# Minibinder design against a Paracoccaceae RTX toxin-activating lysine-acyltransferase

Target sequence: MNNPAKTPIDPEFPSPEKLRAYGDFVFLALRSPHHRQMNMTGLEQAFDAPISLGQFRIFRFDDIPRGLFTWAYLGPEAEHRLVGGQSLRPQDWRSGEHLWLIDLIAPYPGLIRGMSRWIMQKGNFAKRDFYFRRVKDGDKTRRILHVDLDHPTKKARMLSNRDFPG

Starting binder sequence: MKSLEELDKEYWELQDEFWEKEDEEDDEEDEELNEKIQERYNLIFQIMEIMFNIDFEDEEARERQKEEIEELLEKLKELR

Backbone model:
Amino acid sequence: MNNPAKTPIDPEFPSPEKLRAYGDFVFLALRSPHHRQMNMTGLEQAFDAPISLGQFRIFRFDDIPRGLFTWAYLGPEAEHRLVGGQSLRPQDWRSGEHLWLIDLIAPYPGLIRGMSRWIMQKGNFAKRDFYFRRVKDGDKTRRILHVDLDHPTKKARMLSNRDFPG
Amino acid sequence: MKSLEELDKEYWELQDEFWEKEDEEDDEEDEELNEKIQERYNLIFQIMEIMFNIDFEDEEARERQKEEIEELLEKLKELR
Repeated sequence: MNNPAKTPIDPEFPSPEKLRAYGDFVFLALRSPHHRQMNMTGLEQAFDAPISLGQFRIFRFDDIPRGLFTWAYLGPEAEHRLVGGQSLRPQDWRSGEHLWLIDLIAPYPGLIRGMSRWIMQKGNFAKRDFYFRRVKDGDKTRRILHVDLDHPTKKARMLSNRDFPG
Repeated sequence: MKSLEELDKEYWELQDEFWEKEDEEDDEEDEELNEKIQERYNLIFQIMEIMFNIDFEDEEARERQKEEIEELLEKLKELR
């Protein structure tokens, strides 16, 4: 009588690995003055796609997460929206070929140096180049940088919104 | 001559100072300001690369790296 059909594979049944990643992200976000101000919708928009896609790296000390960053591969339309201050949609995170460092949470002062070292080592995060934004108050683009690890003397080039017309 | 630890501290403090300044430096049409900001980033990344590749096995090379960091930091300070 109560023989329910075979339970389908349901997004309500996350893997233990996905749940652990959420725990690690939230642990770090709570220790970041900026990230702890986000509401649950904002946290979902920032964390769900990179966790689901595995487009993140967590830096641990004694098995405890101490820093993380996320990345996306953006196409021109997604880049235009991002530099304009809009949140990435789930489909944007693998929309193109340009590698972007999207979020970085490093609430422990000494760790940002180690994370920066790892990111700048050719072959770790990027094989050649990546983009990132410096933001104010979490959303407003202050600067856009293109880092070319192969450039002999001028690795970082400042860009403007005009470089991302869509 | 300053230690690597002292140079590292000065470098990251100067970056924090420039982060705060960027709130006041948002005129995209000011070419002179934009060239100055671009040069700040050039120096920031040059110093970072040296710091991440310090030669801890060759003291003479390490001292030259420290001198280079200090010279670049002085140039960066001039871009306040």

All structures and binding effects here are computed, not measured, and may be mistaken.

## Step 1: W19Y

In the W19Y variant, the predicted interaction with the target is preserved relative to the baseline, the best design so far. In the binder's first helix, tyrosine rests against target Arg134 as tryptophan does, so a smaller aromatic ring appears sufficient. The baseline keeps Trp19.

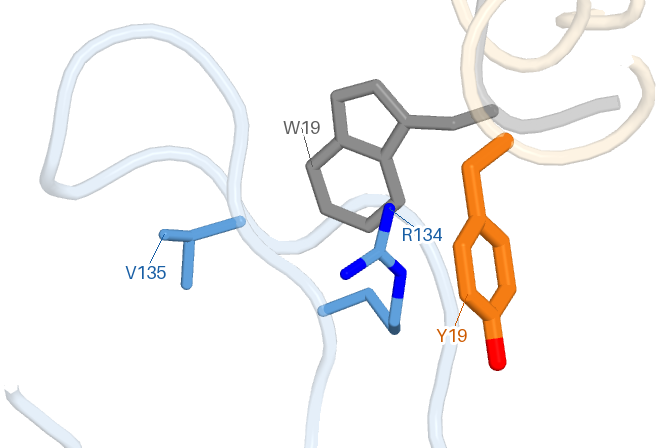
W19Y beside target Arg134 and Val135, with the old side chain in gray, the new one in orange and target residues in blue. Throughout, dashed lines are the polar contacts of just the one model drawn; some don't hold up in repeat predictions, and the text doesn't count them.

## Step 2: E49R

Variant E49R gives predicted affinity parity. Glu49, in the second helix, forms a salt bridge with target Lys155. Arginine puts a like charge there but also touches target Met120 and hydrogen-bonds to its backbone, which may compensate. Glu49 stays.

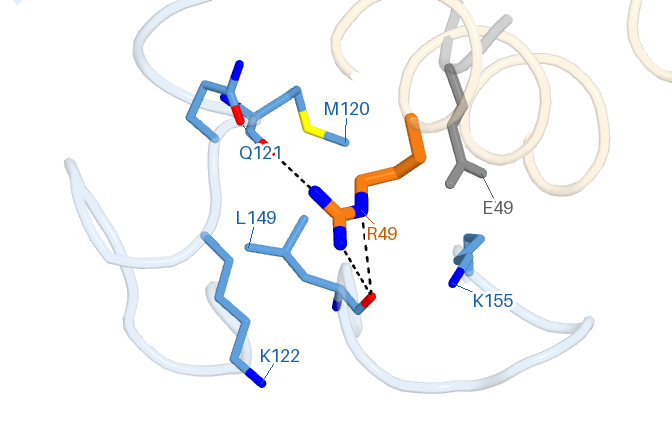
E49R with target Met120, Gln121 and Lys155.

## Step 3: Q38D

If Q38D is introduced, binding is predicted to improve. Gln38, in the second helix, hydrogen-bonds to the backbone of target Ala156 and Met158. Aspartate keeps the Met158 bond and adds a salt bridge to target Lys154, while binder Asn42 gains backbone partners in the same loop. The complementary charge probably helps anchor this region. Q38D enters the baseline.

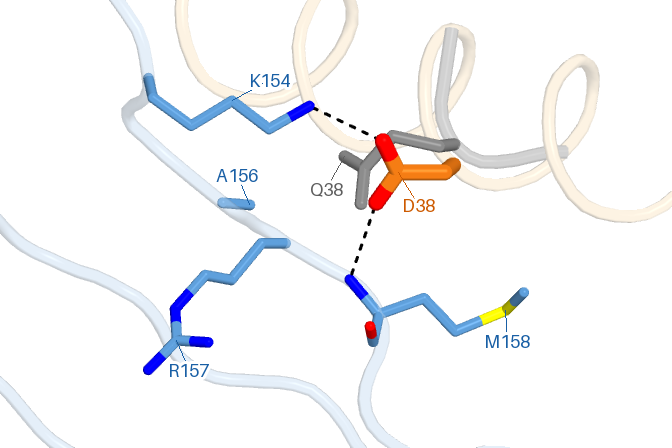
Q38D with target Lys154, Ala156 and Met158.

## Step 4: W12D

Once W12D is made, the modelled interaction is severely undermined. Trp12, in the first helix, lies against target Arg113. Aspartate forms salt bridges with both Arg113 and Arg117, but these exposed charge pairs apparently cannot replace a broad aromatic face. Trp12 is retained.

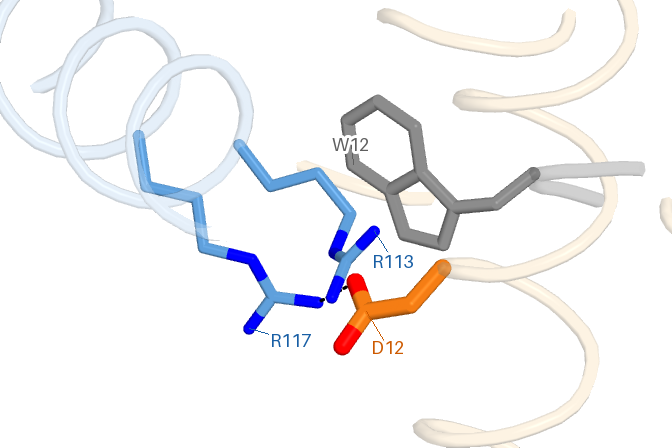
W12D with target Arg113 and Arg117.

## Step 5: D23L, E49R and N53H

In the variant combining D23L, E49R and N53H, predicted binding is preserved. Leu23, in the first helix, adds side-chain contact with target Arg134 and Arg142. Arg49 exchanges the salt bridge to target Lys155 for hydrogen bonds to the Met120 and Leu149 backbone. His53 hydrogen-bonds to target Gln121, which asparagine only grazes. The extra contacts bring no net benefit, and none of the replacements is kept.

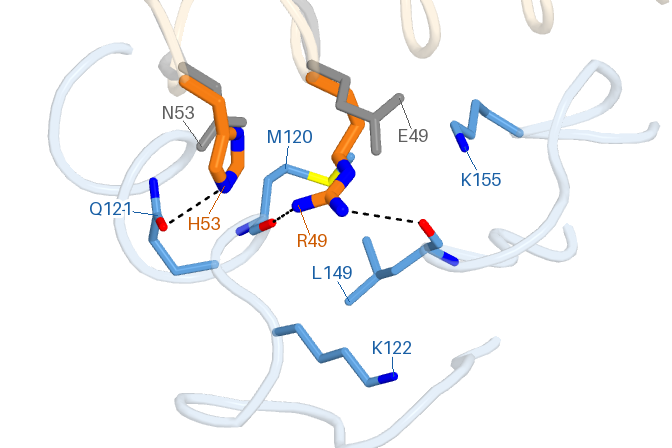
E49R and N53H with target Met120, Gln121, Leu149 and Lys155.

## Step 6: W12E

Variant W12E shows a large predicted affinity loss. Glutamate pairs with target Arg113, while binder Asp8 loses its own bridge to that residue. With both acids faring so poorly, the likely problem is removal of the indole ring rather than side-chain reach. Trp12 stays.

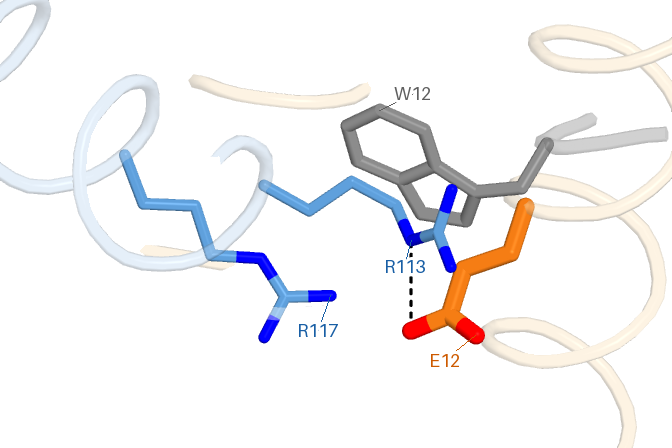
W12E with target Arg113 and Arg117.

## Step 7: F52A

With F52A in the binder, binding is expected to improve. Phe52, late in the second helix, meets target Ser116, Arg117 and Met120. Alanine still touches the latter two, and its backbone hydrogen bond shifts from Arg117 to Gln121. Binder Trp12 and Met48 now reach Ser116, and Asp8 pairs with Arg117, suggesting that the smaller residue lets the helices settle closer. F52A is carried forward.

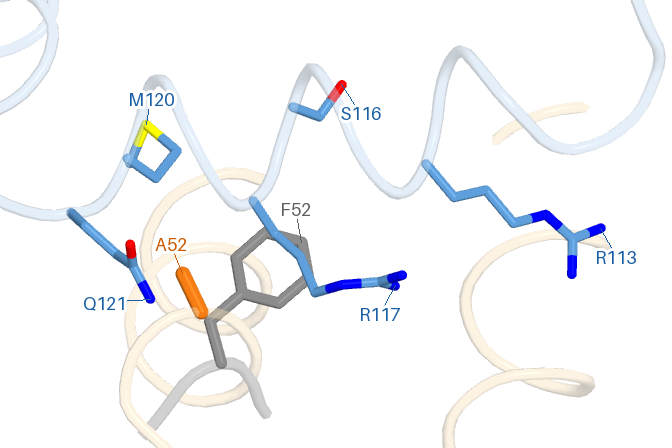
F52A with target Ser116, Arg117, Met120 and Gln121.

## Step 8: D23W

Once D23W is made, the computed interaction stays at the baseline level. Asp23 offers only a backbone hydrogen bond to target Arg142, whereas tryptophan spreads over Arg134, Val135, Lys136 and Arg142. Covering more of this polar surface does not seem to be enough, and Asp23 remains.

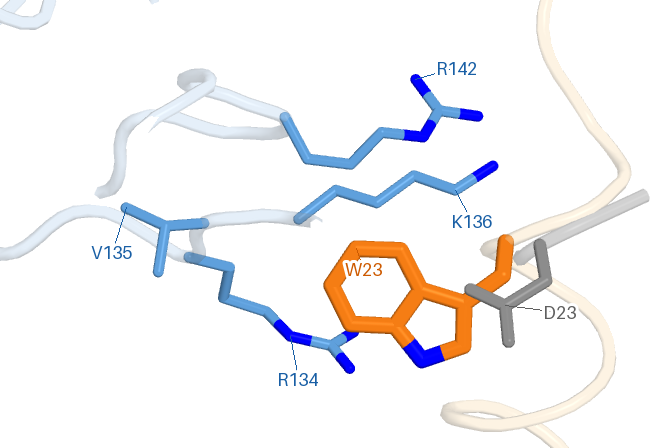
D23W with target Arg134, Val135, Lys136 and Arg142.

## Step 9: D23N

In the D23N variant, predicted binding is likewise preserved. Asparagine leans on target Arg142 without the former backbone bond. The binder's negative charge here appears dispensable, and the baseline is unchanged.

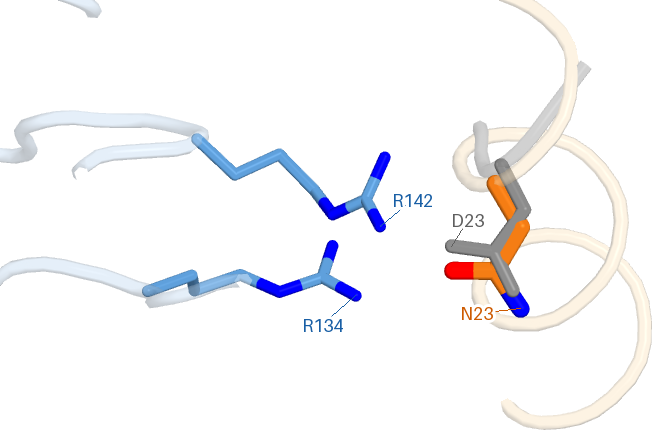
D23N with target Arg134 and Arg142.

## Step 10: E22L, D38K and M48Q

The E22L, D38K and M48Q variant suffers a large predicted affinity loss. Leu22, in the first helix, touches target Arg134 but cannot keep the salt bridge. Lys38 gives up target Lys154 and Met158 and lies against Arg157. Gln48, in the second helix, keeps target Met120 but loses Ser116. Removing acids from a basic surface is a plausible cause, though the individual effects cannot be separated. The set is dropped.

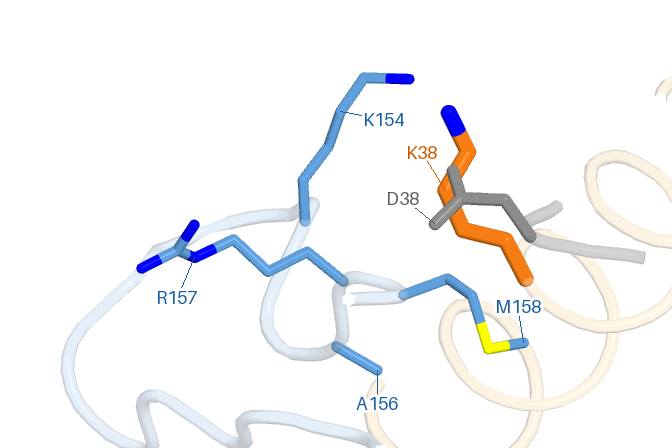
D38K with target Lys154, Arg157 and Met158.

## Step 11: E49K

If E49K is introduced, binding is predicted to stay about the same. Lysine abandons the bridge to target Lys155 and runs alongside Met120 and Leu149. Like arginine, it suggests that a long side chain can serve here with either charge. The baseline keeps Glu49.

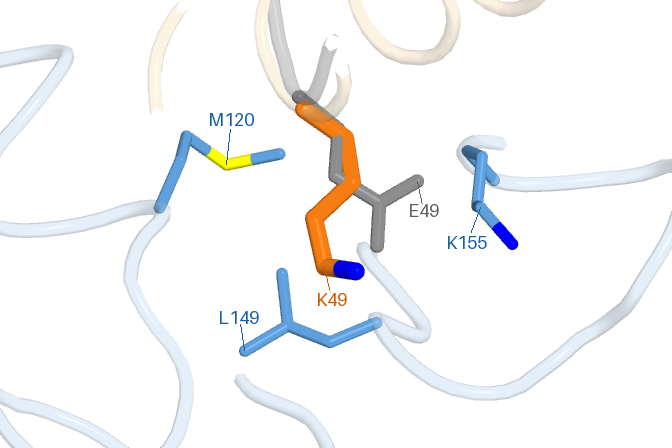
E49K with target Met120, Leu149 and Lys155.

## Step 12: D8Y

Once D8Y is made, the modelled interaction is preserved. Asp8, early in the first helix, bridges to target Arg113 and Arg117, while tyrosine finds no lasting partner. Those peripheral bridges therefore seem to contribute little. Asp8 stays.

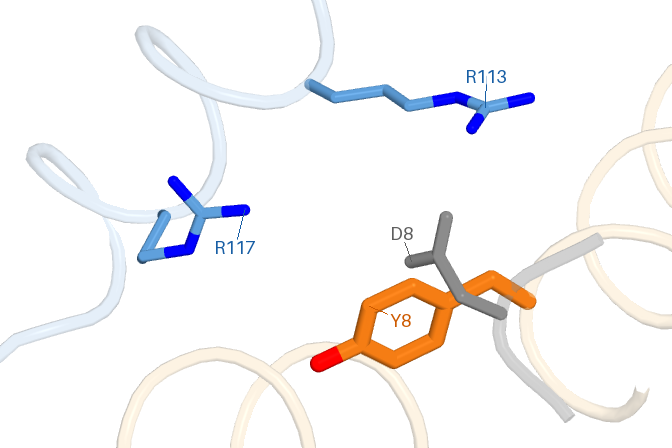
D8Y with target Arg113 and Arg117.

## Step 13: A52P

In the A52P variant, the predicted interaction is greatly weakened. Proline only brushes target Arg117 and Gln121, losing alanine's contact with Met120 and the backbone bond to Gln121. Its ring lacks an amide hydrogen and probably distorts the binder's helix. Ala52 is retained.

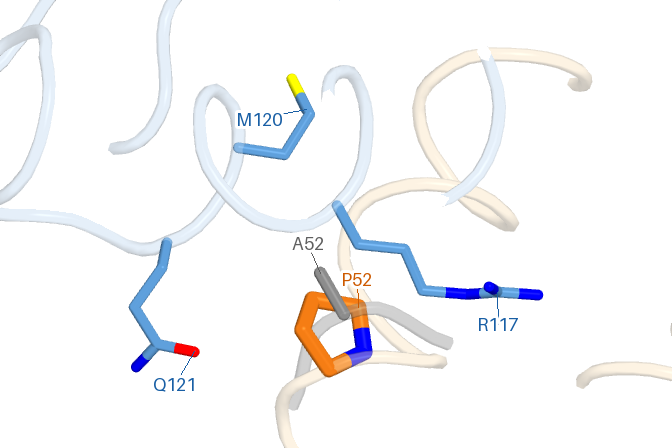
A52P with target Arg117, Met120 and Gln121.

## Step 14: Y41I

Variant Y41I gives predicted affinity parity. Tyr41, in the second helix, touches target Arg143 and Leu145. Isoleucine keeps Leu145 and trades Arg143 for Met158, so nonpolar bulk may matter more than the ring or hydroxyl. Tyr41 remains.

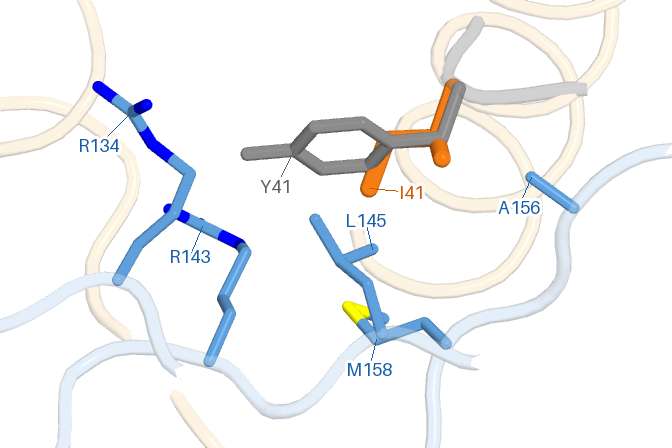
Y41I with target Arg143, Leu145 and Met158.

## Step 15: I37T, F45K and E49A

If I37T, F45K and E49A are introduced together, binding is expected to weaken. All lie in the second helix. Thr37 still meets target Met158, while Ala49 loses Met120 and the salt bridge to Lys155. Lys45 keeps phenylalanine's contacts with target Met120, Phe132, Val147 and Ala156, but brings a charge into this hydrophobic patch and next to Lys155. That mismatch may contribute, although it is not isolated. None is kept.

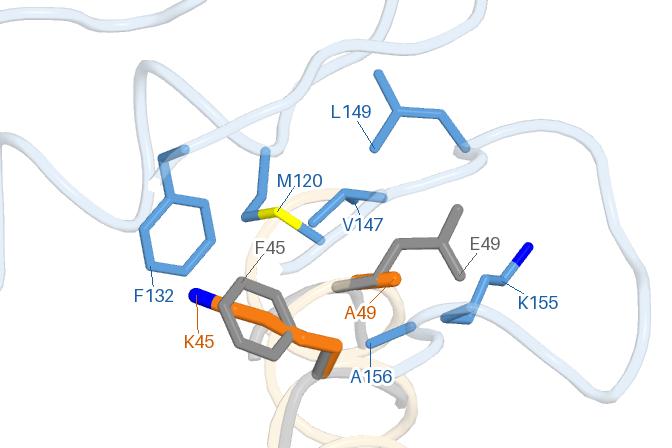
F45K and E49A with target Met120, Phe132, Val147, Lys155 and Ala156.

## Step 16: D8E, F45S and Q46E

Once D8E, F45S and Q46E are made, the computed interaction is severely undermined. Glu8 bridges only to target Arg117, and Glu46 loses glutamine's hydrogen bond to the target Thr153 backbone. Ser45 touches only target Lys155, leaving the hydrophobic patch uncovered. Since position 8 tolerates even tyrosine, suspicion falls on the second-helix replacements, especially F45S. The baseline stands.

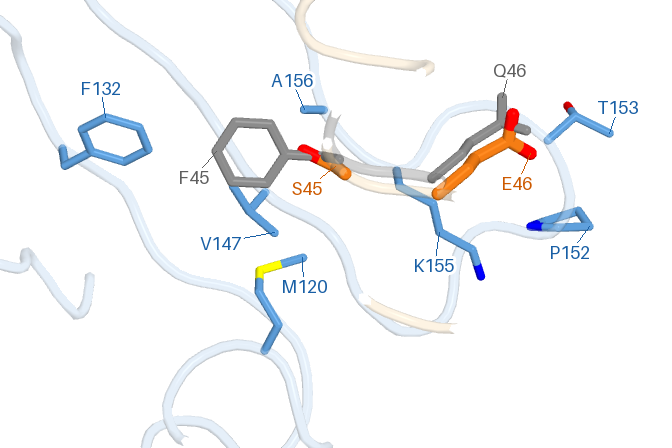
F45S and Q46E with target Met120, Phe132, Val147, Thr153 and Lys155.

## Step 17: D23Y

In the D23Y variant, predicted binding is preserved. Tyrosine loses the backbone bond to target Arg142 and makes only glancing contact with it, again suggesting a permissive position. Asp23 stays.

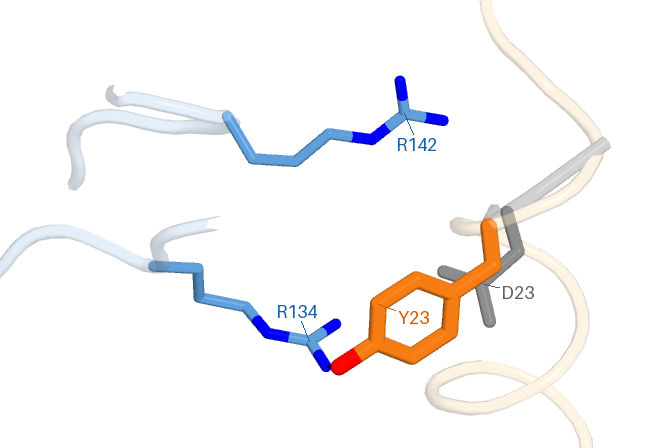
D23Y with target Arg134 and Arg142.

## Step 18: E22D, D23Y and N34W

The E22D, D23Y and N34W variant gives a predicted affinity gain. Asp22 keeps the salt bridge to target Arg134 and adds bridges to Arg142 and Arg143. Tyr23 now lies across target Arg134, Lys136 and Arg142, hydrogen-bonding to Arg134 and the Val135 backbone. Trp34, in the second helix, touches target Met158 as asparagine does, but with a larger nonpolar surface. D23Y alone is neutral, so the gain seems to require at least one of its companions. All three are carried forward.

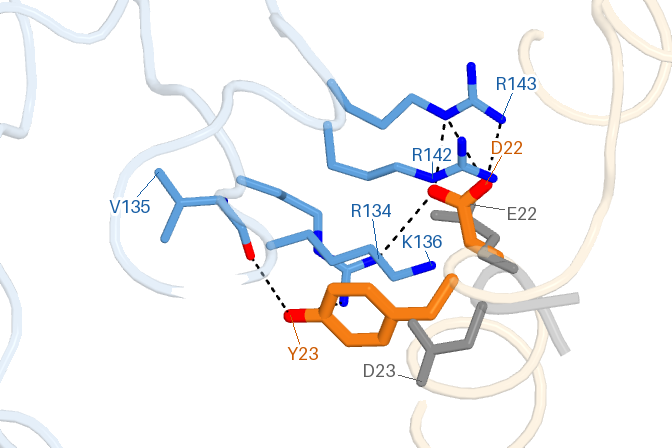
E22D and D23Y with target Arg134, Val135, Lys136, Arg142 and Arg143.

## Final design

The best design overall carries E22D, D23Y, N34W, Q38D and F52A. It is predicted to bind far better than the starting binder, with a confidently modelled interface.

Final sequence: MKSLEELDKEYWELQDEFWEKDYEEDDEEDEELWEKIDERYNLIFQIMEIMANIDFEDEEARERQKEEIEELLEKLKELR

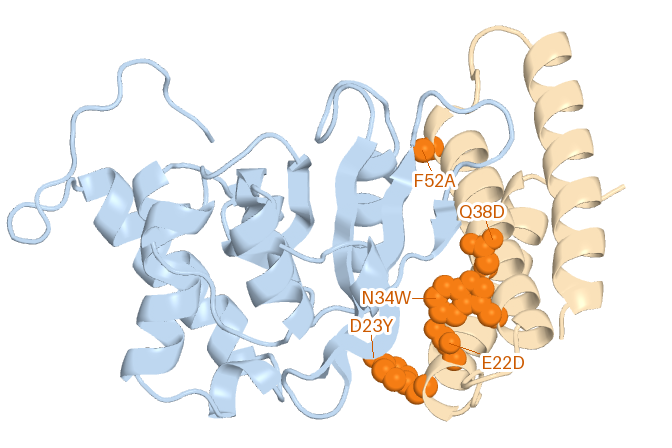
The final complex, with the target in pale blue, the binder in pale orange and side chains that differ from the start as orange spheres.

## What the target wants from a binder

The predictions favor aromatic anchors combined with selectively placed acids. Binder Trp12 belongs against target Arg113, where either acid costs heavily despite forming salt bridges. Phe45 covers the hydrophobic patch of target Met120, Phe132, Val147 and Ala156. Lysine and serine there both appear in variants with weaker predicted binding, though only alongside other replacements.

An aspartate at binder position 38, paired with target Lys154, is favored over glutamine. Position 52 does best with a small, helix-compatible alanine beside target Arg117 and Met120. Asp22 and Tyr23 at the target's basic Arg134, Arg142 and Arg143 cluster, together with Trp34 on Met158, are supported as a set.

Binder positions 8, 19, 23, 41 and 49 tolerate the single replacements tried, and extra contacts there do not by themselves raise predicted affinity. The models argue against trading aromatic anchors for charged or small polar residues, against proline at position 52, and, less conclusively, against removing the acids at positions 22 and 38.